Engineer: The target is Repressor protein CI: MSDNSELNKKIFAKNLNYYMTTNNKTQSDLVTDLNLTASTVSDWANGKKYPRVDKMQLLADYFGILKSDLTEEHETSKMTDDIELQEYLEELKNRSELRMLFSLTKGATKEDVEKAVRIIEALKKDE

The starting minibinder is: SGRREELKEEIREIAEVVKRLLRALGDEEAARMLERDKERWLRAVEDAEDEEEMEFNFEIFLDTARPRLKLAREKARQ

A model of the two together, with the target as the first chain:
Amino acid sequence: MSDNSELNKKIFAKNLNYYMTTNNKTQSDLVTDLNLTASTVSDWANGKKYPRVDKMQLLADYFGILKSDLTEEHETSKMTDDIELQEYLEELKNRSELRMLFSLTKGATKEDVEKAVRIIEALKKDE
Amino acid sequence: SGRREELKEEIREIAEVVKRLLRALGDEEAARMLERDKERWLRAVEDAEDEEEMEFNFEIFLDTARPRLKLAREKARQ
């Protein structure tokens, strides 16, 4: 009995969403391009189901990757530029005043956005 | 539940900030895709059966936003 079944679904879902994002594909694109049902793609992307081997190969071929790229957990330590963005997104999650500022100013000035980008750059330099 | 509405509001607020950053970096296509991501993951949190599922869907939304910002920054540095 696999006690890792739910973990494998979560790993696959994270990888599937990563490759859809980096290839600019939506779930609807997969439905159309691979002749899949919307419920199948949604269940995969939400970690509710795990594809059979033939579907795993179909997805790997579609993205031009290996099946292991979909099934194995990716180490976040090899993505150093992701660490900076992870910290920025966690800061946004934890700092309601920053979210409020950007949300309430609606047409945030170019200067406000450049300031936010400079904050990200400063965090990157100070590692 | 109260957690469900919290996570949905967090998705909305984070998406707004990320879209502004993507547009400032010159990547309008990524901003449009992030808007689609937001709508998809709001629906996923709404339809989630328990808090563990809500949190997982929120985590995926964040994991989707991160590579869009990375790619947009790389393009802007070219």

Analyst: All structures and binding effects here are inferred by computation, not observed.

Engineer: Binder Glu13 and Glu59 form salt bridges with target Arg99 and Lys14, while Leu71 touches target Thr22. With E13D/E59D/L71G, would binding get stronger?

Analyst: No, it is predicted to weaken, and no reliable pose emerges. Shorter acids may reach their partners poorly, and glycine may loosen the helix, but these effects can't be separated.

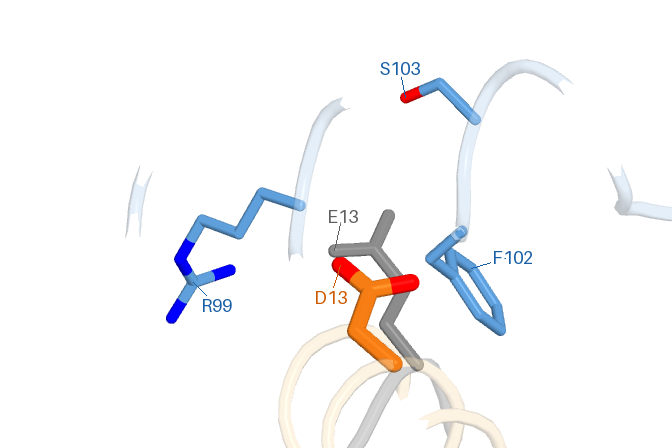
E13D near target Arg99 and Phe102, with the old side chain gray, the new one orange and target residues blue. Dashes in these pictures mark polar contacts in a single prediction; the text goes by what most predictions agree on, which may be fewer bonds.

Engineer: Binder Phe58 rests against target Lys93, and Arg68 against target Thr21. F58L/R68L would impair recognition. True?

Analyst: True, as predicted, and the binder's placement becomes uncertain. Leucine may lack the breadth of the ring or the reach and polarity of arginine.

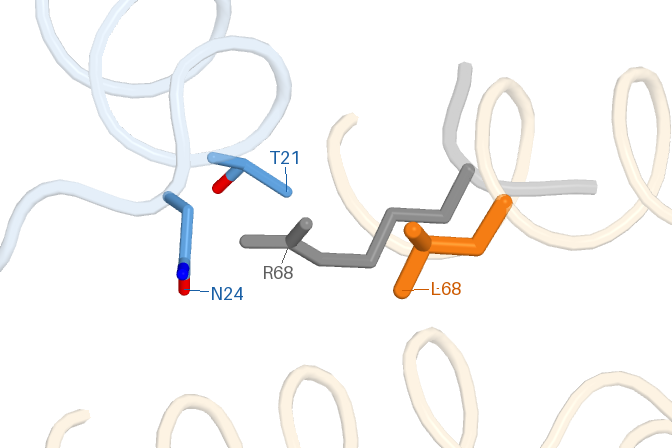
R68L beside target Thr21 and Asn24.

Engineer: Binder Glu52 pairs with target Lys10, Phe56 covers target Lys10, Ala13 and Lys14, and Arg66 meets target Leu89. Is E52W/F56I/R66T likely to strengthen binding?

Analyst: No, it probably weakens it, with no dependable pose predicted. Removing a charge pair and an aromatic ring from one patch may be responsible.

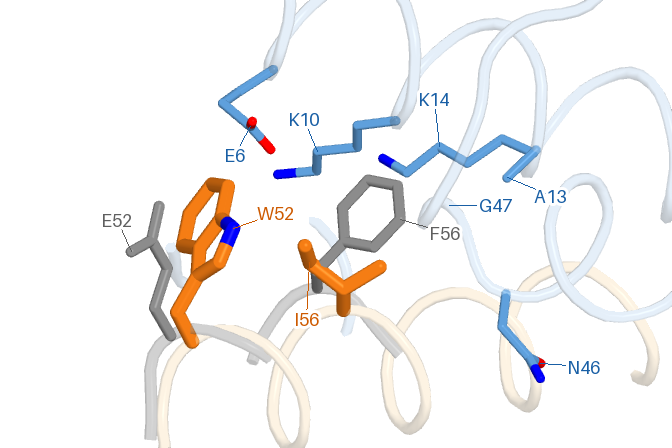
F56I and E52W near target Lys10, Ala13 and Lys14.

Engineer: Binder Arg20 lies against target Phe102 and hydrogen-bonds to its backbone, while Lys70 grazes target Asp81 and Leu85. How would R20A/K70R change the interaction?

Analyst: It is predicted to strengthen it, making this the incumbent. Ala20 has no lasting contact, but Arg70 hydrogen-bonds to target Tyr18 and touches Thr80, and binder Ile60 gains target Lys14. Arginine's longer reach and broad hydrogen-bonding tip may outweigh the loss.

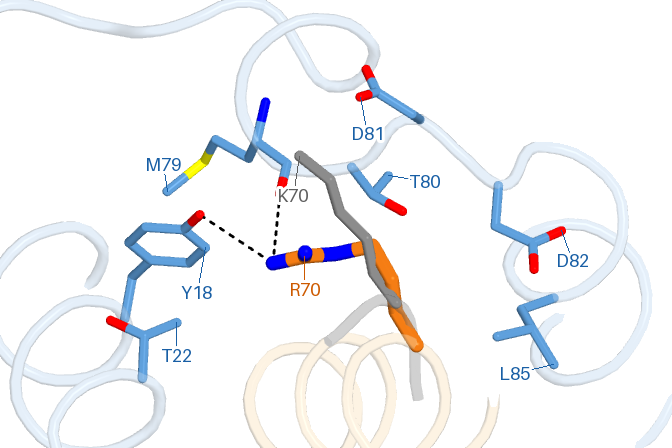
K70R among target Tyr18, Thr80 and Asp82.

Engineer: Binder Asp37 has no regular partner, and Arg40 touches target Gln27. What happens to binding in the D37N/R40D variant?

Analyst: Predicted binding goes up, so both swaps stay. Asn37 remains unengaged and Asp40 keeps target Gln27. Binder Leu21, Met33 and Arg36 gain target Phe102, Lys25 and Thr26 respectively, while binder Phe56 and Ile60 lose target Lys14. The benefit may be indirect.

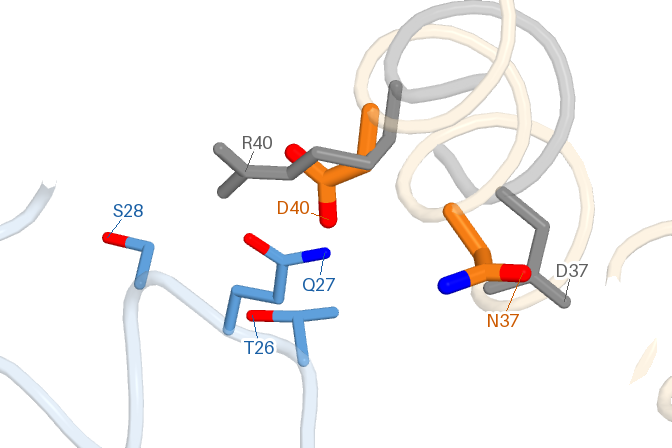
R40D and D37N near target Thr26, Gln27 and Ser28.

Engineer: Binder Ala24 nestles against target Ala108 and Val113, sharing a backbone hydrogen bond with Lys110. Binder Arg70 now holds target Tyr18 and Asp82. With A24I/R70K, would binding get stronger?

Analyst: No, it is predicted to weaken sharply. The binder shifts, Ile24 disengages, and Lys70 pairs with target Asp81 instead. Isoleucine may be too bulky there, and lysine doesn't reproduce arginine's bonds.

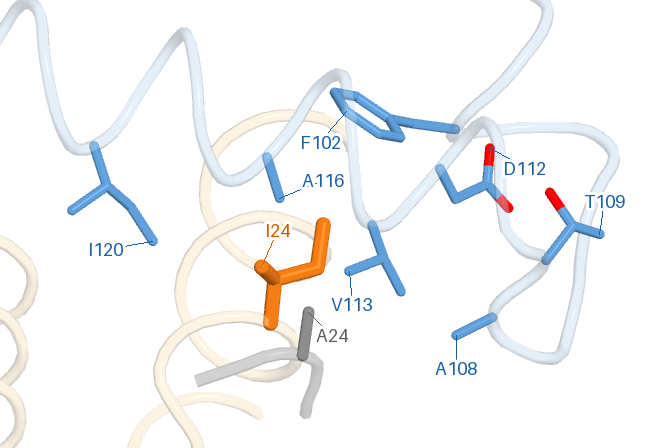
A24I near target Ala108 and Val113.

Engineer: Binder Phe56 covers target Lys10, Ala13 and Asn46, and Leu62 meets target Lys93. F56M/L62I would impair recognition. True?

Analyst: True, modelled recognition suffers. Met56 keeps only target Lys10, and Ile62 hardly reaches target Lys93. A flat ring probably spans the first patch better than a flexible chain.

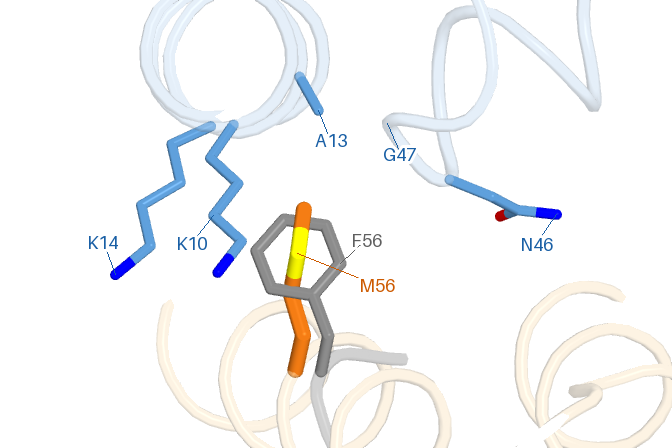
F56M beside target Lys10, Ala13 and Asn46.

Engineer: Starting from those same contacts of binder Phe56 and Arg70, is F56L/R70K likely to strengthen binding?

Analyst: No, weaker binding is expected. Leu56 retains only target Lys10, and Lys70 again trades target Tyr18 and Asp82 for Asp81. Preserving hydrophobicity and charge seems insufficient when shape changes.

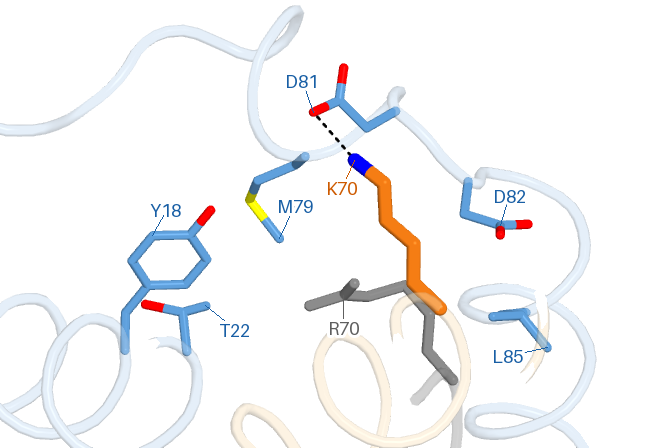
R70K among target Tyr18, Asp81 and Asp82.

Engineer: Binder Leu21 contacts target Phe102 and Val113, while Arg70 holds target Tyr18 and Asp82. How would L21V/R70V change the interaction?

Analyst: It would weaken it, by prediction. Val21 merely brushes target Tyr88, and Val70 settles on target Leu85. Valine seems too short at the first site and cannot supply the polar bonds at the second.

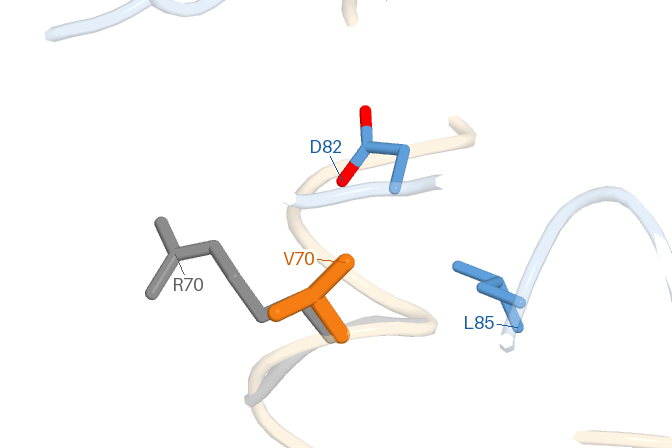
R70V near target Asp82 and Leu85, with the old binder laid onto the new pose.

Engineer: Binder Glu52 forms a salt bridge with target Lys10, and Arg68 leans on target Thr21. What happens to binding with E52D/R68F?

Analyst: Predicted binding falls steeply, leaving no trustworthy pose. The shorter acid may miss the lysine, or the rigid ring may fit poorly where arginine can bend.

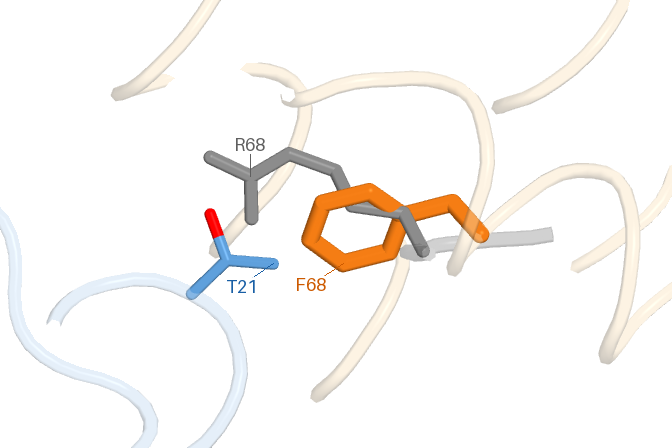
R68F beside target Thr21.

Engineer: Binder Arg73 lies on target Leu85, a turn beyond Arg70 with its target partners Tyr18 and Asp82. With R70V/R73T, would binding get stronger?

Analyst: No, it is expected to be much weaker, without a clear placement. Losing Arg70's bonds probably hurts, and two beta-branched residues may also destabilize the helix.

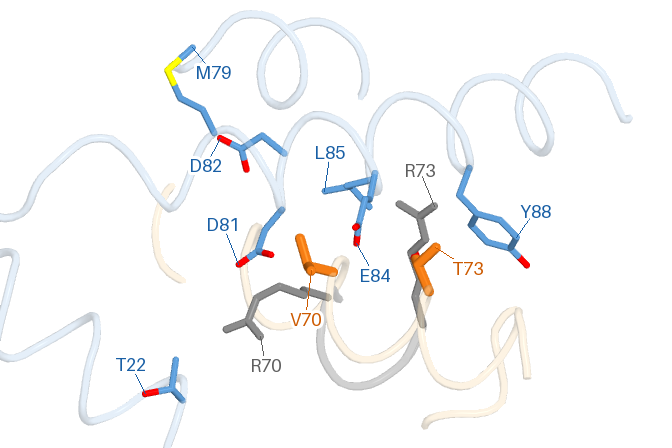
R70V and R73T near target Asp82 and Leu85.

Engineer: Binder Asp40 touches target Gln27, Phe58 target Lys93, and Pro67 target Tyr18 and Thr21. D40N/F58R/P67G would impair recognition. True?

Analyst: True, and severely in the prediction, which yields no settled pose. Arg58 might repel target Lys93, while glycine offers no side chain for packing.

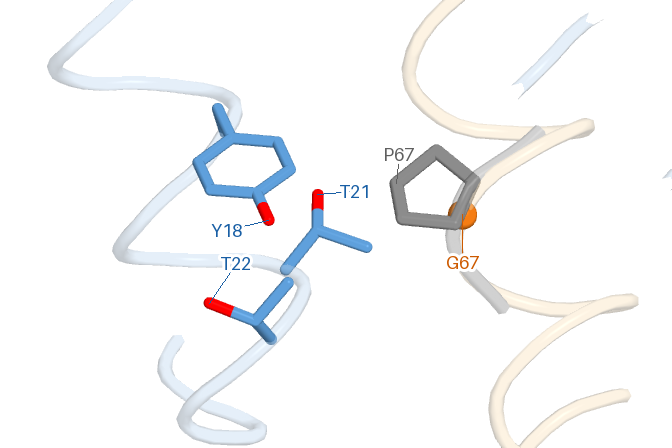
P67G beside target Tyr18, Thr21 and Thr22.

Engineer: Binder Val17 contacts target Leu92, Arg99 and Phe102, Asp63 skims target Lys14, and Pro67 meets target Tyr18 and Thr21. Is V17I/D63F/P67T likely to strengthen binding?

Analyst: Yes, that is the prediction, and this becomes the incumbent. Phe63 lies against target Lys14 and Tyr18, Thr67 keeps proline's partners, and Ile17 disengages. As the binder shifts, its Trp41 gains target Ala45 and Asn46, though its first helix sheds contacts. The new ring may fill spare space, and replacing proline may ease helix strain.

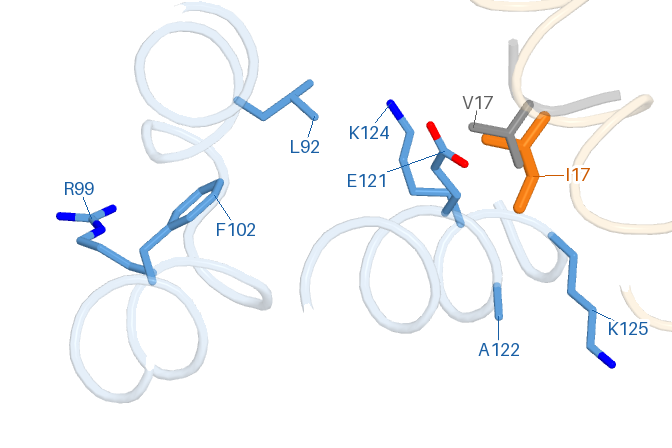
V17I near target Leu92, Arg99 and Phe102.

Engineer: Binder Thr64 scarcely reaches target Asn17 and Thr21, and Arg66 now rests on target Leu85. How would T64I/R66A change the interaction?

Analyst: It is computed to strengthen it, so both swaps carry forward. In a shifted pose, Ile64 presses on target Asn17, and Ala66 fits against target Leu85 and Gln86. Added nonpolar surface at one site and less bulk at the other may allow closer seating.

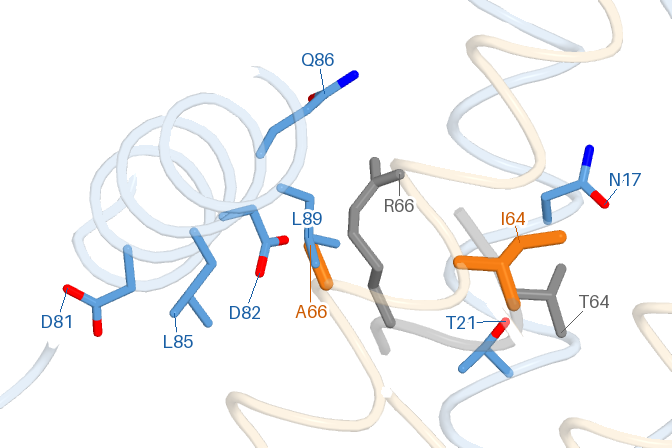
R66A and T64I near target Asn17, Leu85 and Gln86.

Engineer: Binder Trp41 covers target Ala45 and Asn46, and Leu71 touches target Thr22. What happens to binding with W41L/L71V?

Analyst: Modelled binding goes down. Neither replacement holds a contact, probably because both are too small. The pose moves and binder Glu53 pairs with target Lys48, apparently without compensating.

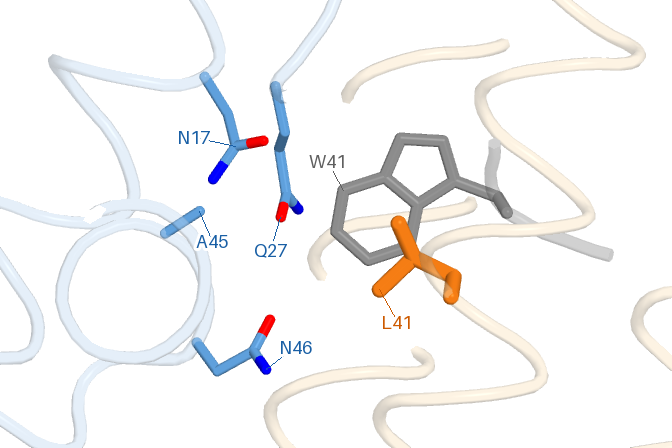
W41L near target Ala45 and Asn46.

Engineer: Binder Leu62 now touches target Glu90, and Phe63 spans target Lys14 and Tyr18. With L62E/F63V, would binding get stronger?

Analyst: No, it is predicted to weaken. Glu62 finds no stable partner, and Val63 only grazes target Thr80. The acid may be repelled by target Glu90, while valine lacks the ring's reach.

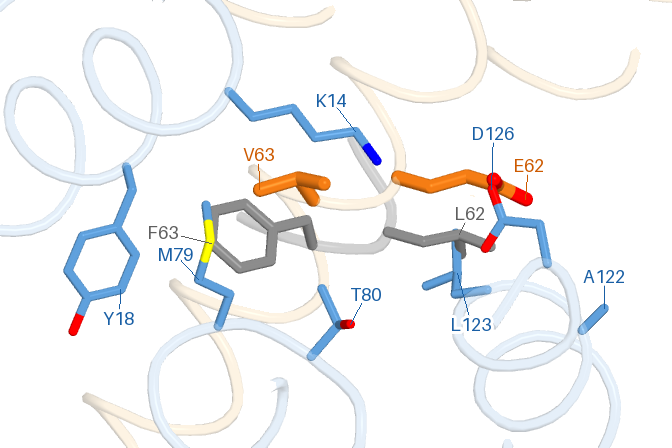
F63V and L62E with target Lys14, Tyr18 and Thr80.

Engineer: Binder Trp41 still covers target Ala45 and Asn46, while Glu59 now lacks a consistent partner. W41F/E59D would impair recognition. True?

Analyst: Not true; predicted recognition stays about level, and the incumbent remains. Phe41 makes only glancing contacts, but the pose shifts and binder Asp59 and Glu53 pair with target Lys93 and Lys48. Those salt bridges may offset the lost packing.

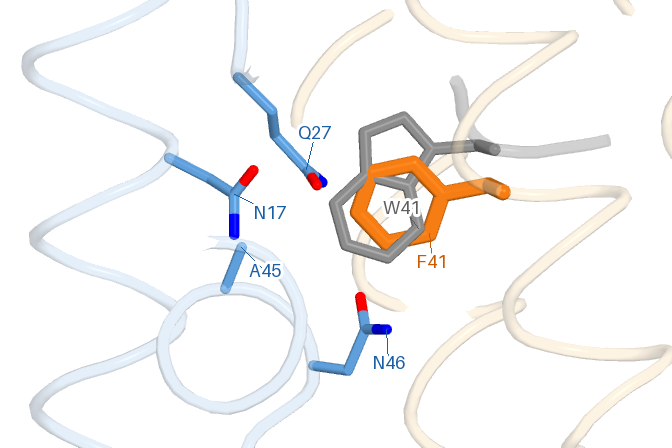
W41F among target Asn17, Gln27, Ala45 and Asn46.

Engineer: Binder Leu21 now meets target Ile120, and Thr67 sits on target Tyr18 and Thr21. Is L21A/T67F likely to strengthen binding?

Analyst: No, weakening is expected. Ala21 just brushes target Val117. Phe67 adds target Thr22, but the binder shifts and its Leu71 loses that same residue. The ring may crowd its neighbor, while alanine gives up hydrophobic contact.

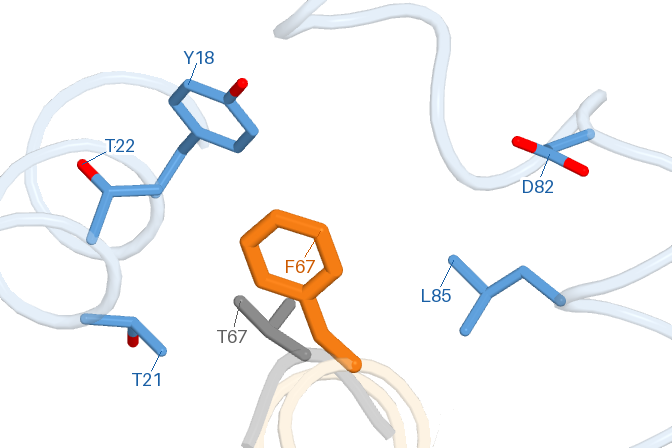
T67F beside target Tyr18, Thr21 and Thr22.

Engineer: Which design comes out best?

Analyst: The one carrying V17I/R20A/D37N/R40D/D63F/T64I/R66A/P67T/K70R, predicted to bind far better than the start through a confidently modelled interface: SGRREELKEEIREIAEIVKALLRALGDEEAARMLERNKEDWLRAVEDAEDEEEMEFNFEIFLFIAATRLRLAREKARQ

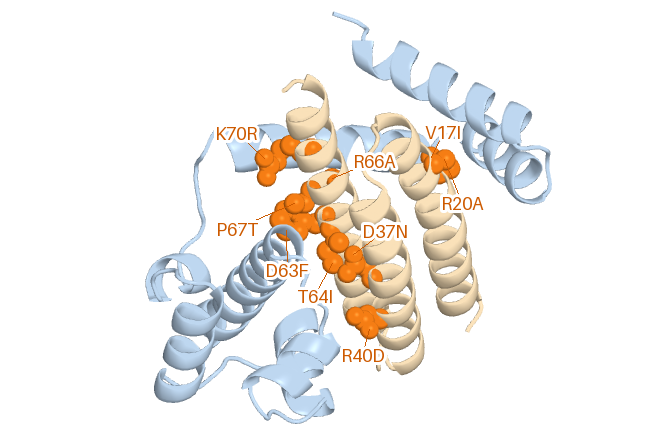
The final complex, with the target pale blue, the binder pale orange and side chains that differ from the start as orange spheres.

Engineer: What does this target want from a binder?

Analyst: The predictions favor an interface carried by the binder's third helix: aromatic Phe56 over target Lys10, Ala13 and Asn46, aromatic Phe63 over target Lys14 and Tyr18, and Arg70 paired with target Asp82. Around them, the binder does well with nonpolar Leu62, Ile64 and Leu71, small Ala66 and modestly sized Thr67. Support comes from binder Trp41 on target Ala45 and Asn46, binder Ile17 and Leu21 on target Phe102 and Ile120 in the final pose, and acids facing target Lys10 and Arg99.

They disfavor variants that remove the binder's rings at 41, 56, 58 or 63, replace Arg68 or Arg70, shrink Leu21 or Leu71, enlarge Ala24, or put glycine or phenylalanine at 67. Every variant combines swaps, so each single-position preference remains an inference.